Mutating a nanobody against a family 25 carbohydrate-binding module

The target was a carbohydrate binding module family 25 domain-containing protein from Thermoanaerobacterales, possibly a single domain of it.

Target sequence: MYNLHPGFTISPVPSKVGEKCKIRYHGLLATSGADQVWLRTGYGTGPWQNIYDYRMNKVGPNEWEQTVEITREGQFNFCFKDSANNWDNNNGLNWSYTIRR

Starting nanobody, numbered sequentially rather than by an antibody scheme: QVQLVEYGGGSVQAGGYLRLSCVASGSTFSNYSMGWYRQAPGKERELVASIFIDDRTYYADSVKGRFTISRDNAKNTVYLQMNSLKPEDTAVYYCAAQDSDYPNGGYWGQGTQVTVSS

Predicted structure:
Amino acid sequence: MYNLHPGFTISPVPSKVGEKCKIRYHGLLATSGADQVWLRTGYGTGPWQNIYDYRMNKVGPNEWEQTVEITREGQFNFCFKDSANNWDNNNGLNWSYTIRR
Amino acid sequence: QVQLVEYGGGSVQAGGYLRLSCVASGSTFSNYSMGWYRQAPGKERELVASIFIDDRTYYADSVKGRFTISRDNAKNTVYLQMNSLKPEDTAVYYCAAQDSDYPNGGYWGQGTQVTVSS
């Protein structure tokens, strides 16, 4: 619905605090030749809280991976960046899941 | 603040070509990643092509080899050269911009109609 150019999978789908979710990325930054991808996470429906940039591990051609723990209830948000300060962020919409306690 | 205006849409026969342009105003263009999206009636908007601030490019599989994205930072303009057009390329085409320093928002143009008849 709000995924203009999906290029990741996430397992399990985040729903509860304490879950560890594996994100695999093969999207725009990877296929265009990025040498390093970071996963940015944050929480909330306004300005993001608890922003963190996870260095992703390259696990194959055009394939990056990171596991994150869900630490807050509410809206969990994420996007991707590379070393050249390019973003894959759904053209500013990002990606989000609703998290329960 | 960035405003985006698309030009170059129209009607063309299958196998033909069109060149879209998108002119940006209100800010420094070179710090923006640019993209073209399209939306056909009854379908979701989809990414067609992107050009990043370091000039790397991305193309959707459905347009690879037929479409070329490029930009001219001096003219604050991004282009989409569309060759070998097919009826399934019929859509409203939207220019999009993303500020590399402010990644939590994006800009959209008003769209330009492309119609490809068989």

All structures and binding effects here were computed rather than measured, and experiments might show otherwise.

Round 1. Y102R was flagged as probably making no difference to predicted affinity. Tyr102, in the binder's CDR3, had no steady contact with the target, and neither did arginine. Nearby, packing against the target's Asn85 passed from the binder's Ile53 to its Ser100. A side chain that did not engage the target could apparently trade an aromatic ring for a positive charge at little cost. The starting design remained the reference.

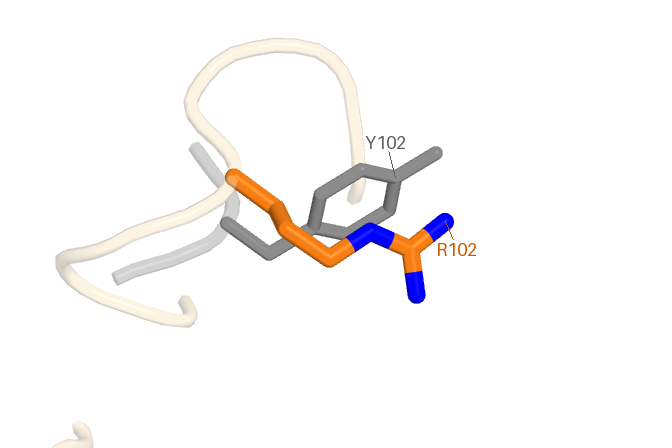
Close-up of Y102R, with the old side chain in gray and the new one in orange; target residues, blue in these close-ups, are too distant to be drawn here. In every panel, a dashed line is a polar contact in that particular model; only those that persist from model to model count as bonds in the text.

Round 2. Taken alone, I53S gave a variant predicted to bind less tightly than the reference. Ile53, in CDR2, had rested against the target's Asn85 and hydrogen bonded through its backbone to Asn86. Serine still hydrogen bonded to Asn86 but lost the packing, and the binder's Ser100 lost its backbone bond to Asn85. The branched, nonpolar side chain may have helped seat the loops against this stretch of target strand in a way that a small polar one could not. The mutation was dropped.

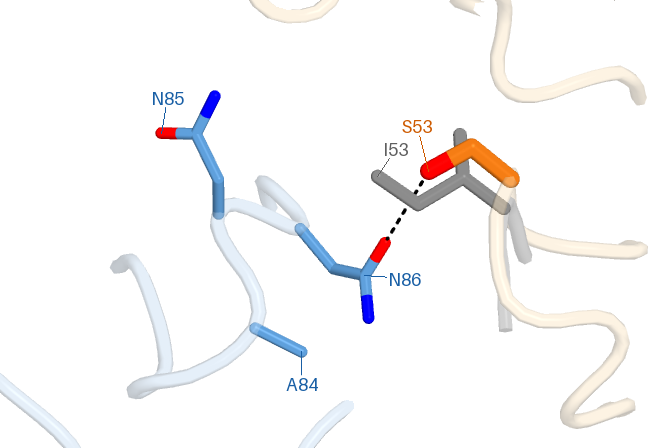
Close-up of I53S with target residues Ala84, Asn85 and Asn86.

Round 3. Under Q98N, predicted binding to the target was better. Both glutamine and asparagine at this CDR3 position hydrogen bonded to the target's Asn89, so the visible changes lay elsewhere. The binder's Arg56 gained packing against the target's Gly33 and Ala34. Its Ser100 took over from Ile53 in packing against the target's Asn85, while giving up a backbone bond to that residue. Asparagine offers the same amide on a side chain shorter by a methylene, which may have let the binder settle closer without losing the polar link. The Q98N variant became the reference.

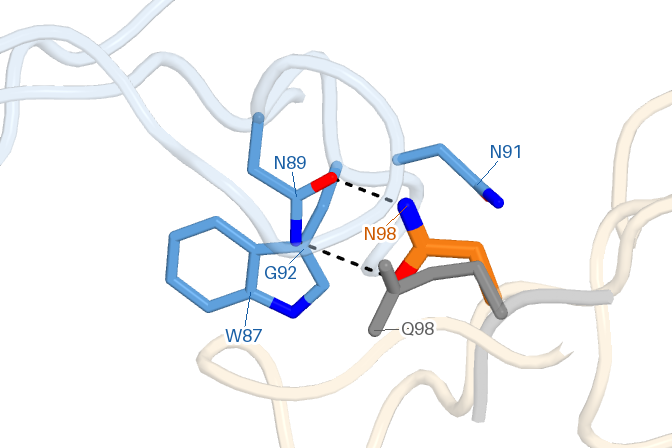
Close-up of Q98N with target residues Trp87, Asn89, Asn91 and Gly92.

Round 4. The R56G/G106R variant was entered as a severely impaired binder in the prediction. No reliable bound arrangement emerged, so only the old contacts could be read. Arg56, in CDR2, had formed a salt bridge with the target's Asp82, hydrogen bonded to Ser32 and the backbone of Leu29, and lain along Ser32, Gly33 and Ala34. Gly106, in CDR3, had only grazed the target's Asn91 and Gly92. Glycine could supply none of the arginine's side-chain interactions, but a bulky charge at 106 might also have hurt, and this round could not separate the effects. Neither mutation was kept.

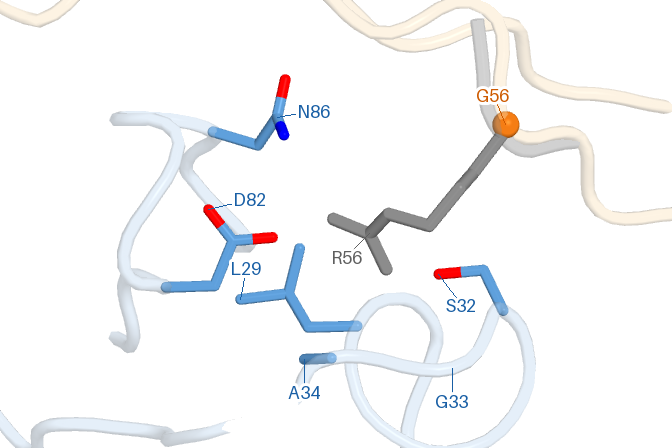
Close-up of R56G, with the variant laid onto the earlier design's pose, showing target residues Leu29, Ser32, Gly33, Ala34, Asp82 and Asn86.

Round 5. S100H was flagged for a predicted loss of affinity. Like serine, histidine at this CDR3 position packed against the target's Asn85 and made a backbone hydrogen bond to Trp87. The only contact lost was between the binder's Arg56 and the target's Ala34, which did little to explain the result. The larger ring may have fitted less comfortably where the backbone ran close to the target. Ser100 stayed.

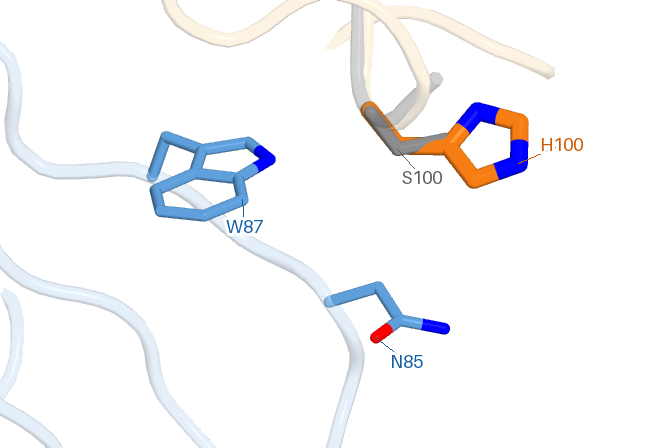
Close-up of S100H with target residues Asn85 and Trp87.

Round 6. Taken together, P103T/G106F gave a variant expected to bind more tightly than the reference. Pro103, in CDR3, had packed against the target's Trp87 and made a backbone hydrogen bond to Asn89. Threonine kept these, extended the packing to Trp48 and Cys79, and added a backbone bond to Asn94. Where Gly106 had hardly reached the target, phenylalanine lay against the loop residues Asn91 and Gly92.

Elsewhere, the binder's Tyr37 gained a hydrogen bond to the target's Asn91, and its Asn98 gained one to the backbone of Trp87. The binder's Tyr37, Leu47 and Phe52 lost packing against the target's Leu4, His5 and Leu29, respectively. Replacing proline frees a backbone NH, and a flat ring can cover the exposed backbone around a glycine, so either mutation could have helped. Both were carried into the new reference.

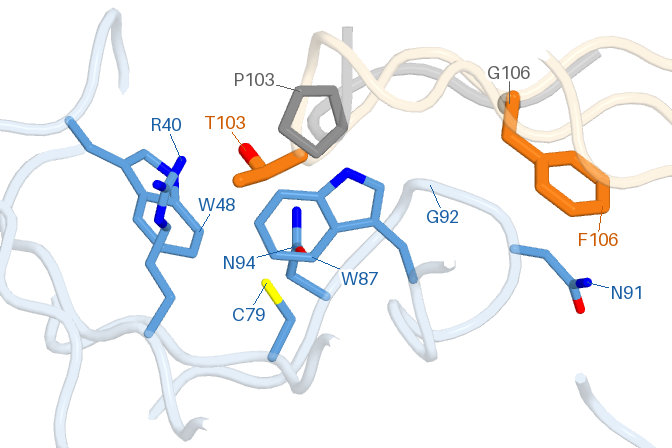
Close-up of P103T/G106F with target residues Arg40, Trp48, Cys79, Trp87, Asn91, Gly92 and Asn94.

Round 7. Under D99G, predicted binding was essentially unaffected. Aspartate and glycine at this CDR3 position each made only a glancing contact with the target's Trp87. With glycine, the binder's Asp101 packed against Trp87, and its Tyr102 packed against the target's Ile51 and formed a backbone hydrogen bond to Asn94. These additions brought no net benefit, perhaps because a more flexible loop offset them. The reference kept Asp99.

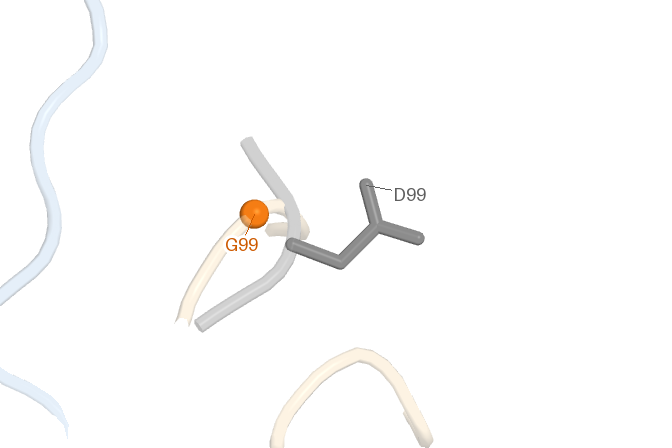
Close-up of D99G, with no target residue near enough to be drawn.

Round 8. For the R56I variant, the computed verdict was a greatly weakened binder. Arg56 had been hydrogen bonding to the side chain and backbone of the target's Ser32, packing against Gly33 and pairing with Asp82. With isoleucine, the complex could not be modelled with confidence. This time the mutation stood alone, and it suggested that nonpolar bulk could not replace a long side chain ending in a charged hydrogen-bond donor. Arg56 was retained.

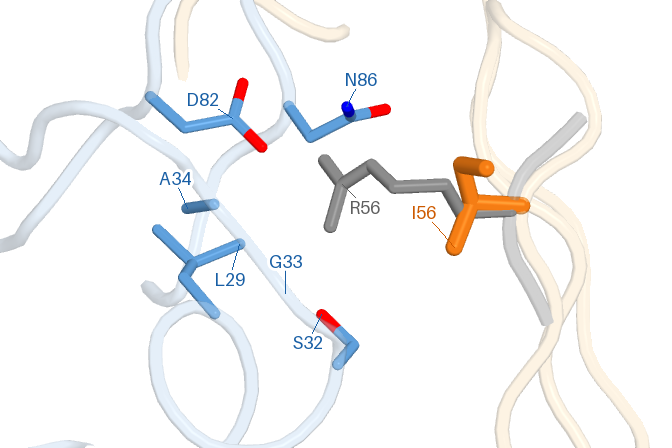
Close-up of R56I, with the variant laid onto the earlier design's pose, showing target residues Leu29, Ser32, Gly33, Ala34, Asp82 and Asn86.

Round 9. N104R drew a flag for lower predicted affinity. Asn104, in CDR3, had lightly brushed the target's Asn89, Gly92 and Asn94. Arginine was just as loosely engaged, with its faint contacts now at Thr45, Pro47 and Gly92. The long, charged side chain found no salt bridge, though such marginal contacts gave no clear reason for the loss. The mutation was not carried forward.

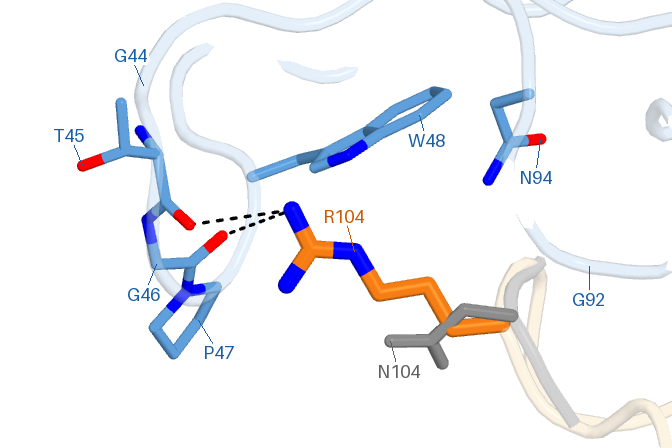
Close-up of N104R with target residues Gly44, Thr45, Gly46, Pro47, Trp48, Gly92 and Asn94.

Round 10. On its own, N98M was expected to make the binder hold the target far less tightly than the reference did. Asn98 had hydrogen bonded to the target's Asn89 and to the backbone of Trp87. Methionine packed against the same residues but bonded to neither, probably leaving their polar groups covered without a partner. Read alongside round 3, this suggested that the position needed hydrogen bonding, best supplied by the shorter amide. Asn98 stayed.

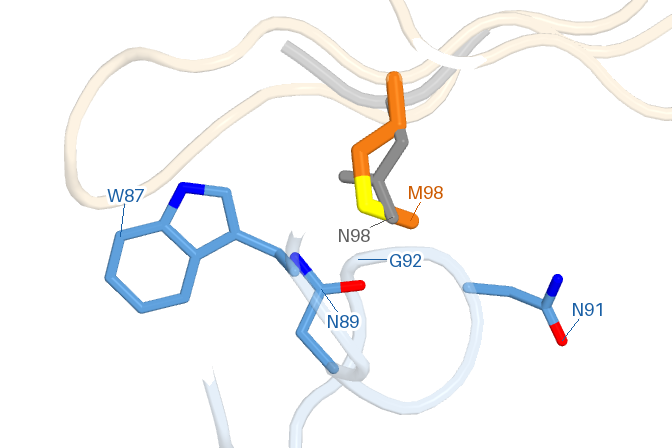
Close-up of N98M with target residues Trp87, Asn89, Asn91 and Gly92.

Round 11. With F106M, modelled binding was much worse. Phe106 had covered the target's Asn91 and Gly92, whereas methionine reached only Asn91, and the binder's framework residue Trp108 lost its own packing there. The binder's Arg56 gained a hydrogen bond to the backbone of the target's Leu29 and packing against Ser32 and Ala34, but these did not compensate. Since both side chains are hydrophobic, the broad, rigid shape of the ring was probably what suited this loop. The reference kept Phe106.

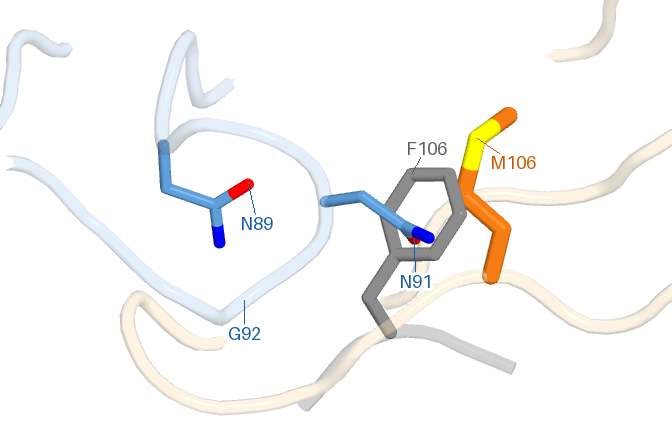
Close-up of F106M with target residues Asn89, Asn91 and Gly92.

Round 12. The Y58P variant was entered as an improved binder in the prediction. Tyr58, in CDR2, had packed against the target's Leu28, and proline packed against both Leu28 and Ser32. The binder's Phe52 regained contact with the target's Leu29. In exchange, its Ile53 stopped packing against the target's Asn86, and its Arg56 lost the hydrogen bond to the Ser32 side chain. The compact ring may have allowed a snugger fit against this helical segment, and may also have stiffened the binder's backbone. Y58P was carried into the new reference.

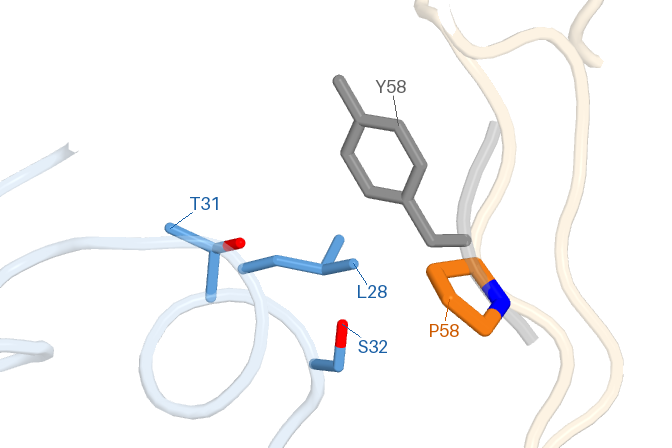
Close-up of Y58P with target residues Leu28, Thr31 and Ser32.

Round 13. Y102R, tried again on the current reference, was flagged as about neutral for predicted affinity. Tyrosine and arginine each only skimmed the target's Trp87 and Asn89. As in round 1, the side chain seemed too peripheral for its chemistry to matter much. The reference was unchanged.

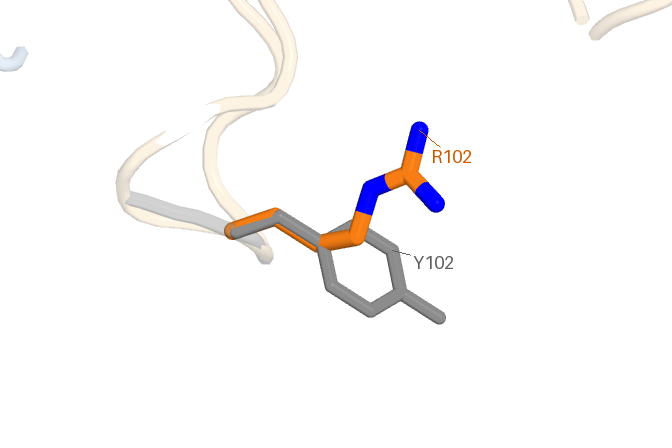
Close-up of Y102R, with no target residue close enough to be drawn.

Round 14. By itself, R56V gave a variant predicted to bind far more weakly than the reference. By now Arg56 held just its salt bridge to the target's Asp82 and a hydrogen bond to the Ser32 backbone. Valine has neither the reach nor the polar groups for these, and no dependable docked structure was obtained. The agreement with rounds 4 and 8 pointed to these polar interactions as an anchor for the complex. Arg56 was kept.

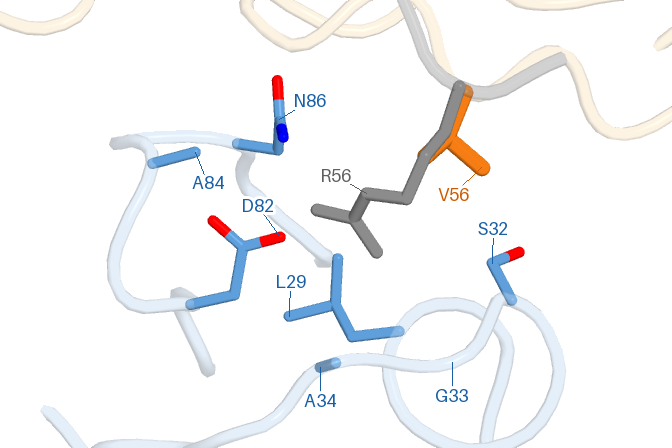
Close-up of R56V, with the variant laid onto the earlier design's pose, showing target residues Leu29, Ser32, Gly33, Ala34, Asp82, Ala84 and Asn86.

Round 15. Under T103S, computed binding stayed about the same. Serine kept threonine's packing against the target's Trp87 and its backbone bond to Asn89, but lost the contacts with Trp48, Cys79 and Asn94. Those contacts therefore appeared dispensable, a caution against crediting them with the gain in round 6. The reference retained Thr103.

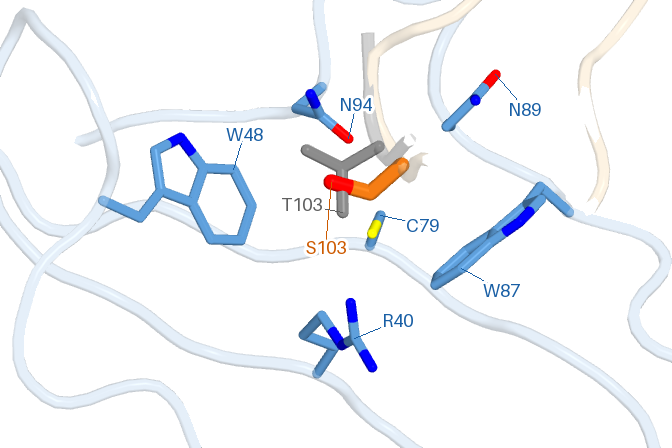
Close-up of T103S with target residues Arg40, Trp48, Cys79, Trp87, Asn89 and Asn94.

Round 16. For the F52V variant, the predicted verdict was a heavily impaired binder. Phe52, in CDR2, had bridged the target's helical Leu28, Leu29 and Ser32 and the strand residue Asn86. With valine, no trustworthy binding arrangement was found. Although still hydrophobic, valine was probably too small to span this surface. The mutation was dropped.

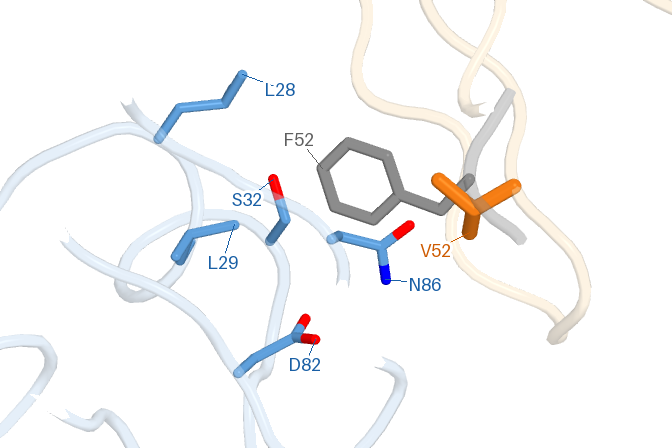
Close-up of F52V, with the variant laid onto the earlier design's pose, showing target residues Leu28, Leu29, Ser32, Asp82 and Asn86.

The best design overall was the reference from round 12, carrying Y58P/Q98N/P103T/G106F. It was predicted to bind far better than the starting nanobody, and its interface was modelled with confidence.

Final sequence: QVQLVEYGGGSVQAGGYLRLSCVASGSTFSNYSMGWYRQAPGKERELVASIFIDDRTPYADSVKGRFTISRDNAKNTVYLQMNSLKPEDTAVYYCAANDSDYTNGFYWGQGTQVTVSS

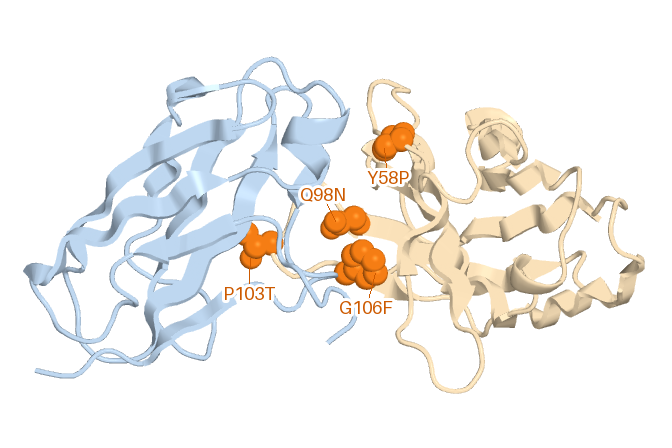
The whole final complex, with the target in pale blue, the binder in pale orange and the side chains that differ from the start as orange spheres.

On this target, the predictions favored a CDR2 that fitted the helical segment and the adjacent strand. That meant a large aromatic at binder position 52 over the target's Leu28, Leu29, Ser32 and Asn86, and arginine at 56 to reach Asp82 and the Ser32 backbone. Proline did better than tyrosine at 58, and isoleucine better than serine at 53.

In CDR3, they favored a short amide at 98 to hydrogen bond with the target's Trp87 backbone and Asn89, and a flat aromatic ring at 106 over Asn91 and Gly92. Small residues suited the positions that bonded through their backbones: serine at 100, and threonine or serine at 103. Positions 99 and 102 tolerated the mutations tried, without benefit.

The predictions argued most strongly against nonpolar replacements for the binder's Arg56 or Asn98 and against exchanging Phe52 or Phe106 for aliphatic side chains. Histidine at 100 and arginine at 104 were also disfavored.